Side-chain swaps in a minibinder for a YdhG-like protein

A tyrosine, next to last in its chain, sits on a strand of the binding site, with helices and loops nearby. It belongs to the target, a YdhG-like domain-containing protein from Chryseobacterium, whose sequence here may be a single domain.

Target sequence: MMNKAFQHIDEYIVSFPESTQEKLYLLRELIHSQTPNIEEYIGYQMPAFKYKERPLIYFAGYKNHIGLYL

Starting 77-residue binder: GPPPEDLLDEEELRRIRYRFIRVILKAAKKMGKKAKIIAPAEAAEAAAADPDPDPPPPDPIAELLAETKGPTVTILL

This is the structural model for those sequences.
């Protein structure tokens, strides 16, 4: 019963409906495009991104919205 | 003297966060979706009202938002 413990952002994204996956992949690419040295991880059980060892942004998908937390 | 954050300049972080917000809002518009900047407390309410389709129980969003003082963006699907 541990199918919700994601280790990588790819695992997280593929758990969503296809139309949501497309948007989550776009946001992931967008984040990387803004500055070099973005490191991905899973934090608070959601996709997380850090820059120079500082957490900068997290995102989560929901049924009717996507939340981005800076 | 230089602040401790010269290696991790707070102004640089603020600029990067502002850039992220701006490009996220533009991306939402290109997707044909509304997006808005909301306070962390409003983000917590939005998450509670629209649960993750397959969330790990319990959802840790409240802990994240209690520790995060920065802005949030909501893209309405």
């Amino acid at each position: 019963m541990m199918n919700k413990a994601f280790q990588h952002i790819d695992e997280y994204i593929v758990s969503f409906p296809e139309s949501t996956q497309e948007k989550l992949y776009l946001l992931r690419e967008l984040i990387h495009s803004q500055t070099p040295n973005i490191e991905e991880y899973i934090g608070y059980q959601m996709p997380a991104f850090k820059y120079k060892e500082r957490p900068l942004i997290y995102f989560a998908g929901y049924k009717n919205h996507i939340g981005l937390y800076l | 003297g230089p602040p401790p954050e010269d290696l991790l300049d707070e102004e640089e972080l603020r600029r990067i966060r502002y850039r992220f917000i701006r490009v996220i809002l533009k991306a939402a518009k290109k997707m044909g979706k509304k997006a808005k900047i909301i306070a962390p407390a409003e983000a917590a309410e939005a998450a509670a009202a629209d649960p993750d389709p397959d969330p790990p129980p319990p959802d840790p969003i409240a802990e994240l938002l209690a520790e995060t003082k920065g802005p949030t963006v909501t893209i309405l699907l």

All structures and binding effects here are model predictions, and experiments might disagree. Each step alters the parent, the best design so far, and its swaps are discarded unless the variant becomes the new parent. Swapped residues are always the binder's, and the residues they contact are the target's.

Problem. The first step makes R17E and M31Y in the binder's first helix. R17 hydrogen-bonds to the backbone of target P55 and rests on L56 and L70, while M31 meets K23 and L26. Does the variant gain or lose affinity?

Solution. It loses predicted affinity. E17 keeps only L70, and Y31 only L26. Glutamate cannot donate arginine's hydrogen bond, which may contribute.

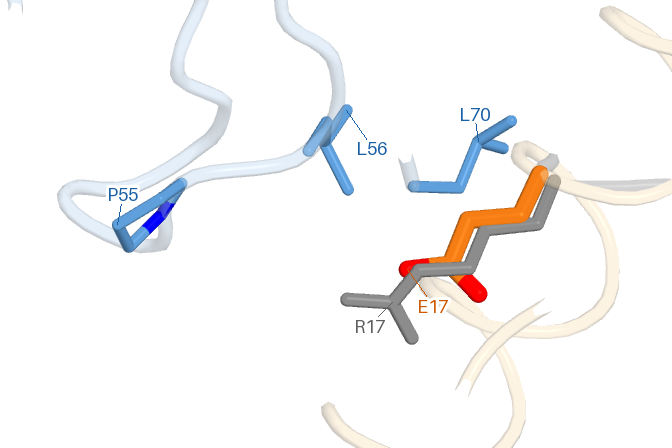
R17E near target P55, L56 and L70, with the old side chain gray, the new one orange and the target blue. Only one of the repeated predictions is pictured each time, with dashes for its possible hydrogen bonds; the discussion ignores those that don't recur across predictions.

Problem. K33 lies against the like-charged target K23, A47 against Y62, and I61 and L65 against Y69. Could K33S, A47T, I61D and L65Y cost the binder some grip?

Solution. Yes, the modelled grip loosens. T47 and Y65 keep their partners, but S33 only grazes K23 and D61 has no steady contact. Replacing a greasy contact with a charge probably outweighs any relief from repulsion.

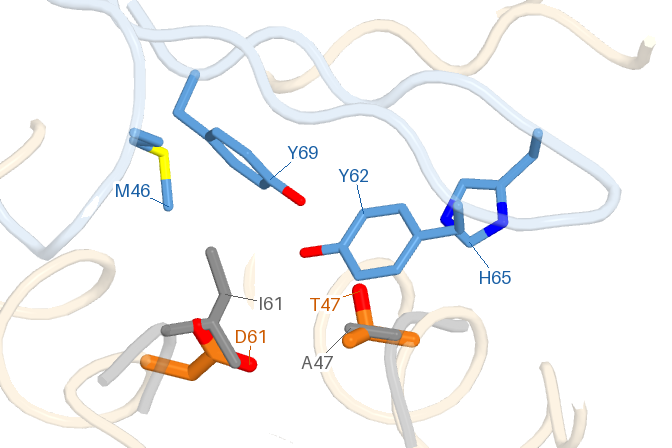
A47T and I61D with target M46, Y62, H65 and Y69.

Problem. L64 nestles among target Y44, M46, Y58 and Y69, and I75 covers L27 and L68. Is binding enhanced by L64K with I75M?

Solution. No, predicted binding is diminished. K64 loses Y69, and M75 trades L68 for I66. The aromatic cluster probably suits leucine better than a charge, though either swap could be responsible.

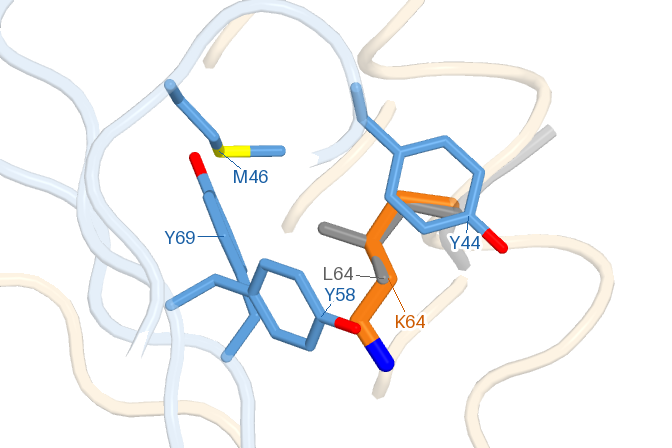
L64K among target Y44, M46, Y58 and Y69.

Problem. E10 forms a salt bridge with target R54, and F20 contacts I31, Q34, L56, I57 and L70. D52 skims G61 and Y62, while L77 lies against K23 and N64 to I66. Do E10D, F20L, D52E and L77I raise or lower affinity?

Solution. Neither; computed affinity is about unchanged. L20 gives up L70, but the salt bridge and position 77's contacts survive, as might be expected when each side chain keeps its character.

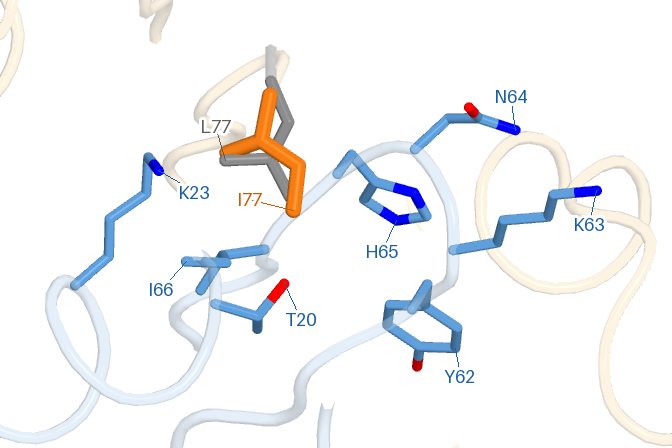
L77I with target K23, N64, H65 and I66.

Problem. Loop residue D52 only brushes target G61 and Y62, and P56, in the third helix, touches K4 and Q45. Could D52S and P56E weaken the hold?

Solution. No, the predicted hold tightens, and this becomes the parent. S52 settles against Y62, while E56 keeps Q45. A small, neutral serine may fit more closely, but its share of the gain is unknown.

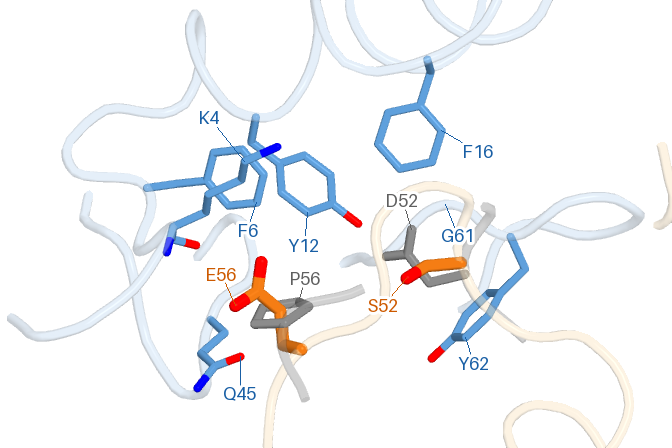
D52S and P56E near target K4, Q45, G61 and Y62.

Problem. D50 touches target Y62 and hydrogen-bonds to the backbone of K63, N64 and H65 and to the latter two side chains. I75 pairs its backbone with I66 and covers L27 and L68. Do D50Y and I75S enhance binding?

Solution. No, predicted binding falls sharply, and no reliable pose emerges. Tyrosine probably cannot reproduce the compact hydrogen-bond network, and serine offers the leucines little greasy surface.

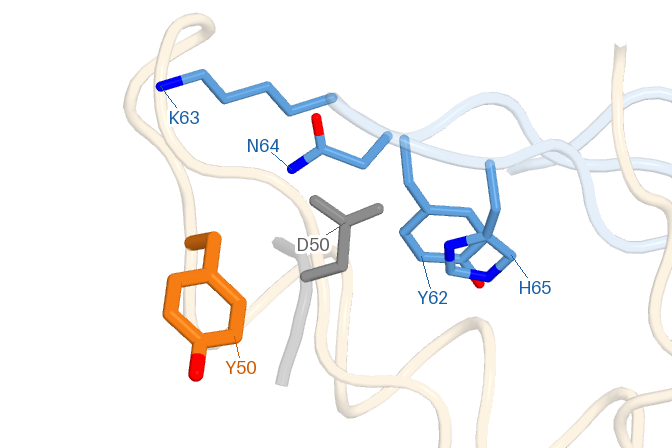
D50Y, overlaid on the parent's pose, with target Y62, K63, N64 and H65.

Problem. E56 touches target Q45, and strand residue V73 meets L68 through both backbone and side chain. Say whether E56Y with V73S gains or loses affinity.

Solution. It loses a great deal in the model. Y56 finds no lasting partner, and S73 bonds to the backbone of L70 instead. The strand pairing appears to slip, perhaps because valine favors strands and held it against L68.

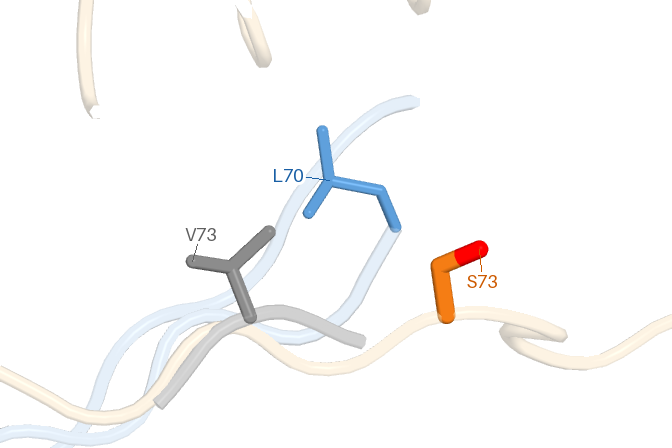
V73S beside target L70, with the old binder overlaid on the new pose.

Problem. A27 grazes target L30, and K69 has no steady partner. Could A27L and K69M cost any grip?

Solution. No, the computed grip stays much as before. The new leucine reaches target L26, L27 and L30, while M69 remains free. The added contacts do not explain the flat result.

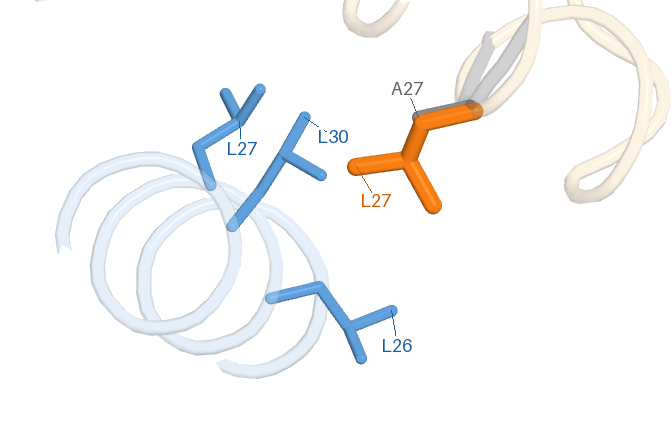
A27L facing target L26, L27 and L30.

Problem. D50 ties into the target's Y62 to H65 turn, and T72 leans on Y69. Is binding enhanced by D50N with T72F?

Solution. No, it is predicted to be greatly diminished. F72 still meets Y69, but N50 loses the backbone hydrogen bonds, bonding only to N64. Asparagine is nearly aspartate's size, so the charged acceptor seems important, although T72F may contribute.

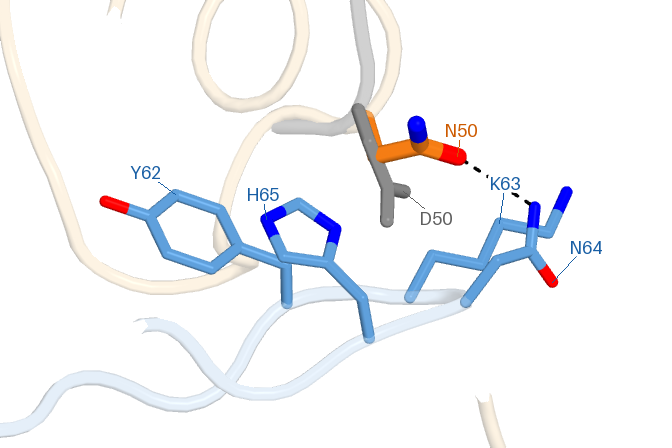
D50N with target Y62, K63, N64 and H65.

Problem. E12 hydrogen-bonds to target Y51 and forms a salt bridge with K52, while S52 touches Y62. Does affinity rise or fall with E12D and S52D?

Solution. Neither; predicted affinity holds about level. The shorter D12 loses its partners and D52 only skims Y62, so these contacts may be dispensable. This hints that P56E mattered more in the earlier gain.

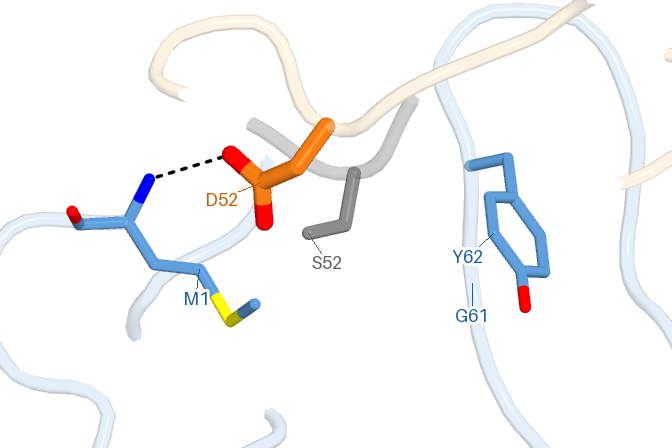
S52D near target M1, G61 and Y62.

Problem. R19 hydrogen-bonds to target Q34, backbone included, and A47 touches Y62. Could R19S and A47V loosen the grip?

Solution. No, the modelled grip is much the same. S19 still bonds to Q34, and V47 still meets Y62. Each new residue apparently does enough of the old job.

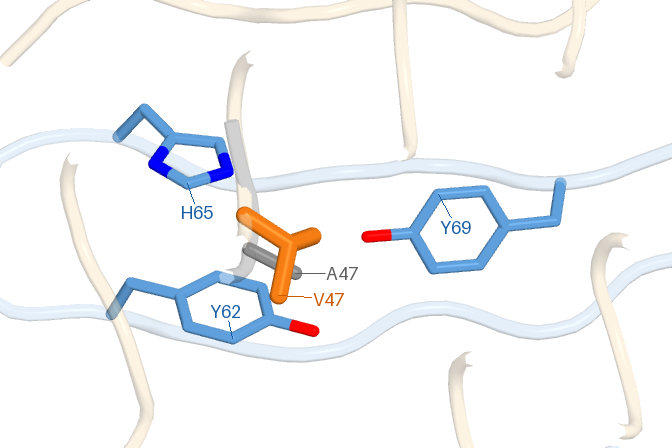
A47V with target Y62, H65 and Y69.

Problem. In the third helix, P57 grazes target Q45, and P60 rests on Y44 and Q45. Do P57K and P60L enhance binding?

Solution. Yes, predicted binding is enhanced, and both carry into the new parent. K57 reaches Y62, L60 keeps proline's partners, and binder I61 picks up M46. Removing prolines may let the helix seat better.

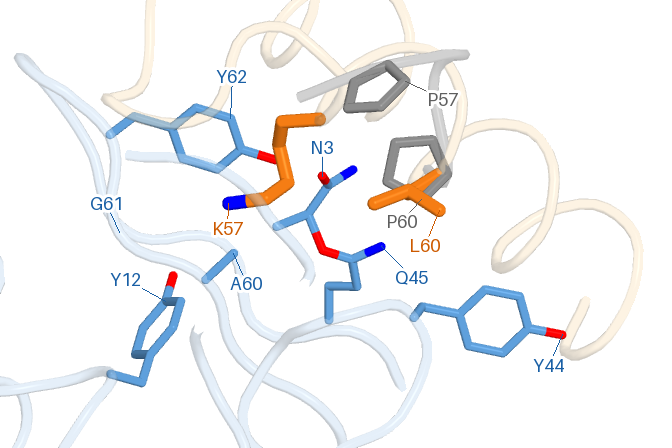
P57K and P60L near target Y44, Q45 and Y62, with the old binder overlaid on the new pose.

Problem. I61 contacts target M46 and Y69, while P71 lies against L70 and pairs with its backbone. Is affinity gained or lost with I61T and P71Y?

Solution. It is lost, by prediction. T61 only brushes Y44, and Y71 keeps just the backbone bond. As with aspartate earlier, a smaller, more polar residue at 61 seems a poor match for this greasy patch.

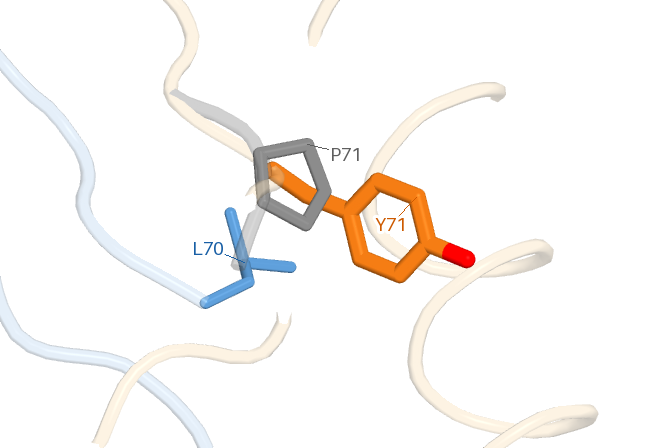
P71Y beside target L70.

Problem. E10 pairs with target R54, I21 rests on L70, E56 now hydrogen-bonds to N3, and L60 touches Y44 and Q45. Could E10D, I21E, E56L and L60P cost some grip?

Solution. Yes, the computed grip loosens. D10 and P60 keep their partners, but E21 scarcely reaches L70 and L56 of the binder has no steady contact. Either loss, or the returning proline, could be the cause.

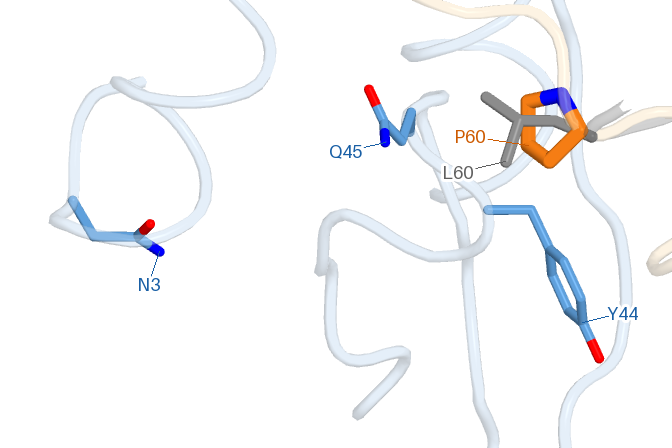
L60P with target N3, Y44 and Q45.

Problem. P4 makes no steady contact, and V23 touches target Q34. Is binding enhanced by P4A and V23A?

Solution. No, it is essentially unaltered in the model. A4 stays free, and A23 meets L30 and Q34, so a methyl group seems sufficient here.

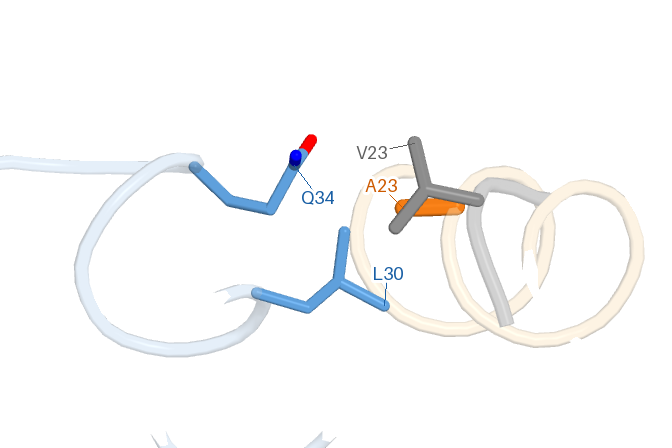
V23A with target L30 and Q34.

Problem. R17 bonds to the backbone of target P55, F20 lies among I31, Q34, L56, I57 and L70, V23 touches Q34, and A62 has no steady partner. Say whether R17Q, F20L, V23A and A62L together gain or lose affinity.

Solution. They gain predicted affinity and give the new parent. Q17 bonds to the backbone of L56 while touching L56 and L70. L20 gives up L70, A23 shifts to L30, and L62 stays free. F20L and V23A appeared in neutral steps, so glutamine, which can donate a hydrogen bond as glutamate cannot, is a plausible but unproven contributor.

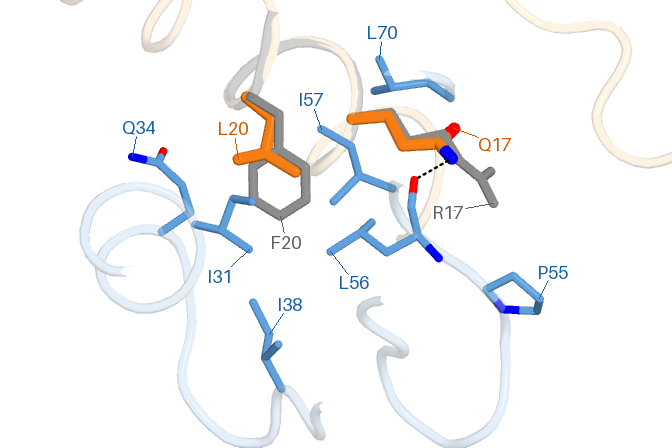
F20L and R17Q with target I31, Q34, L56, I57 and L70.

Problem. A27 skims target L26 and L30, and T74 touches H65. Could A27L and T74I weaken the hold?

Solution. No, the predicted hold stays about as before. I74 keeps H65. The leucine again reaches target L26, L27 and L30, but binder M31 loses the first two, perhaps cancelling any benefit.

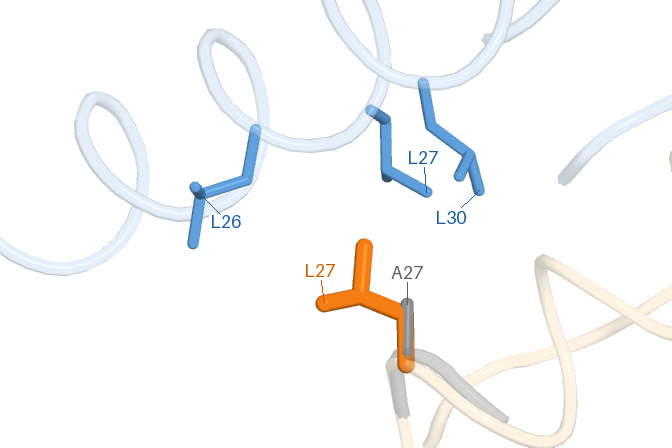
A27L beside target L26, L27 and L30.

Problem. E5 and L8 have no steady partners, E67 grazes target Y44, and P71 pairs with L70. Do E5Y, L8Y, E67N and P71D enhance binding?

Solution. No, computed binding is essentially unaltered. The tyrosines stay free, N67 still grazes Y44, and D71 keeps its contact and backbone bond with L70. These side chains probably contribute little.

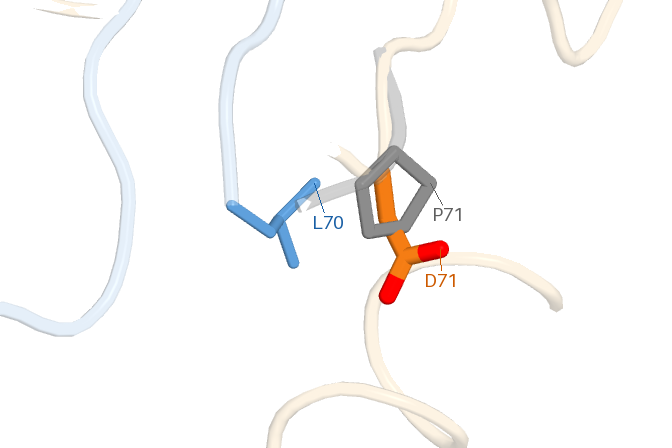
P71D beside target L70.

Problem. D9 brushes target R54, and I21 rests on L70. K57 touches Y62 and hydrogen-bonds to Y12 and the G61 backbone, while L64 sits among Y44, M46, Y58 and Y69. Do D9T, I21T, K57E and L64H raise or lower affinity?

Solution. They lower predicted affinity. T9 drifts free, T21 scarcely meets L70, E57 exchanges its partners for Q45, and H64 loses M46 and Y69. Weaker greasy packing and lost hydrogen bonds probably share the cost.

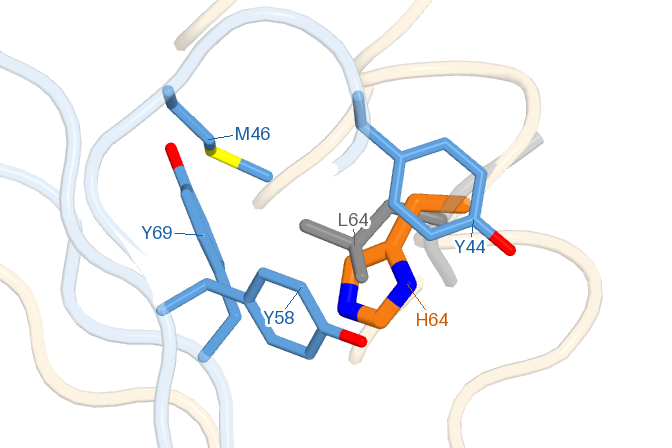
L64H among target Y44, M46, Y58 and Y69.

The best design overall carries R17Q, F20L, V23A, D52S, P56E, P57K, P60L and A62L. It is predicted to bind far better than the start, with a confidently modelled interface.

Final binder: GPPPEDLLDEEELRRIQYRLIRAILKAAKKMGKKAKIIAPAEAAEAAAADPSPDPEKPDLILELLAETKGPTVTILL

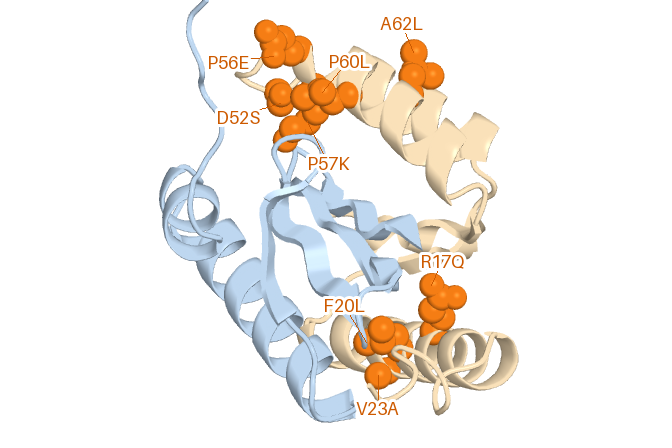
The final complex, with the target pale blue, the binder pale orange and side chains that differ from the start as orange spheres.

Since swaps always came in groups, each preference is an inference. The predictions favor aspartate at binder 50, bonded into the target's K63 to H65 turn, and a strand paired along the target's edge, with branched, greasy V73 and I75 against target L68. They favor hydrophobic binder residues at 61 and 64 against target M46 and Y69, and at 20 and 21 against the patch formed by target I31, L56 and L70.

They also favor a hydrogen-bond donor at binder 17, and glutamate, lysine and leucine in place of the prolines at 56, 57 and 60. They disfavor polar or charged residues at 21, 61 and 64, serine at 73 or 75, and replacing D50, even with asparagine.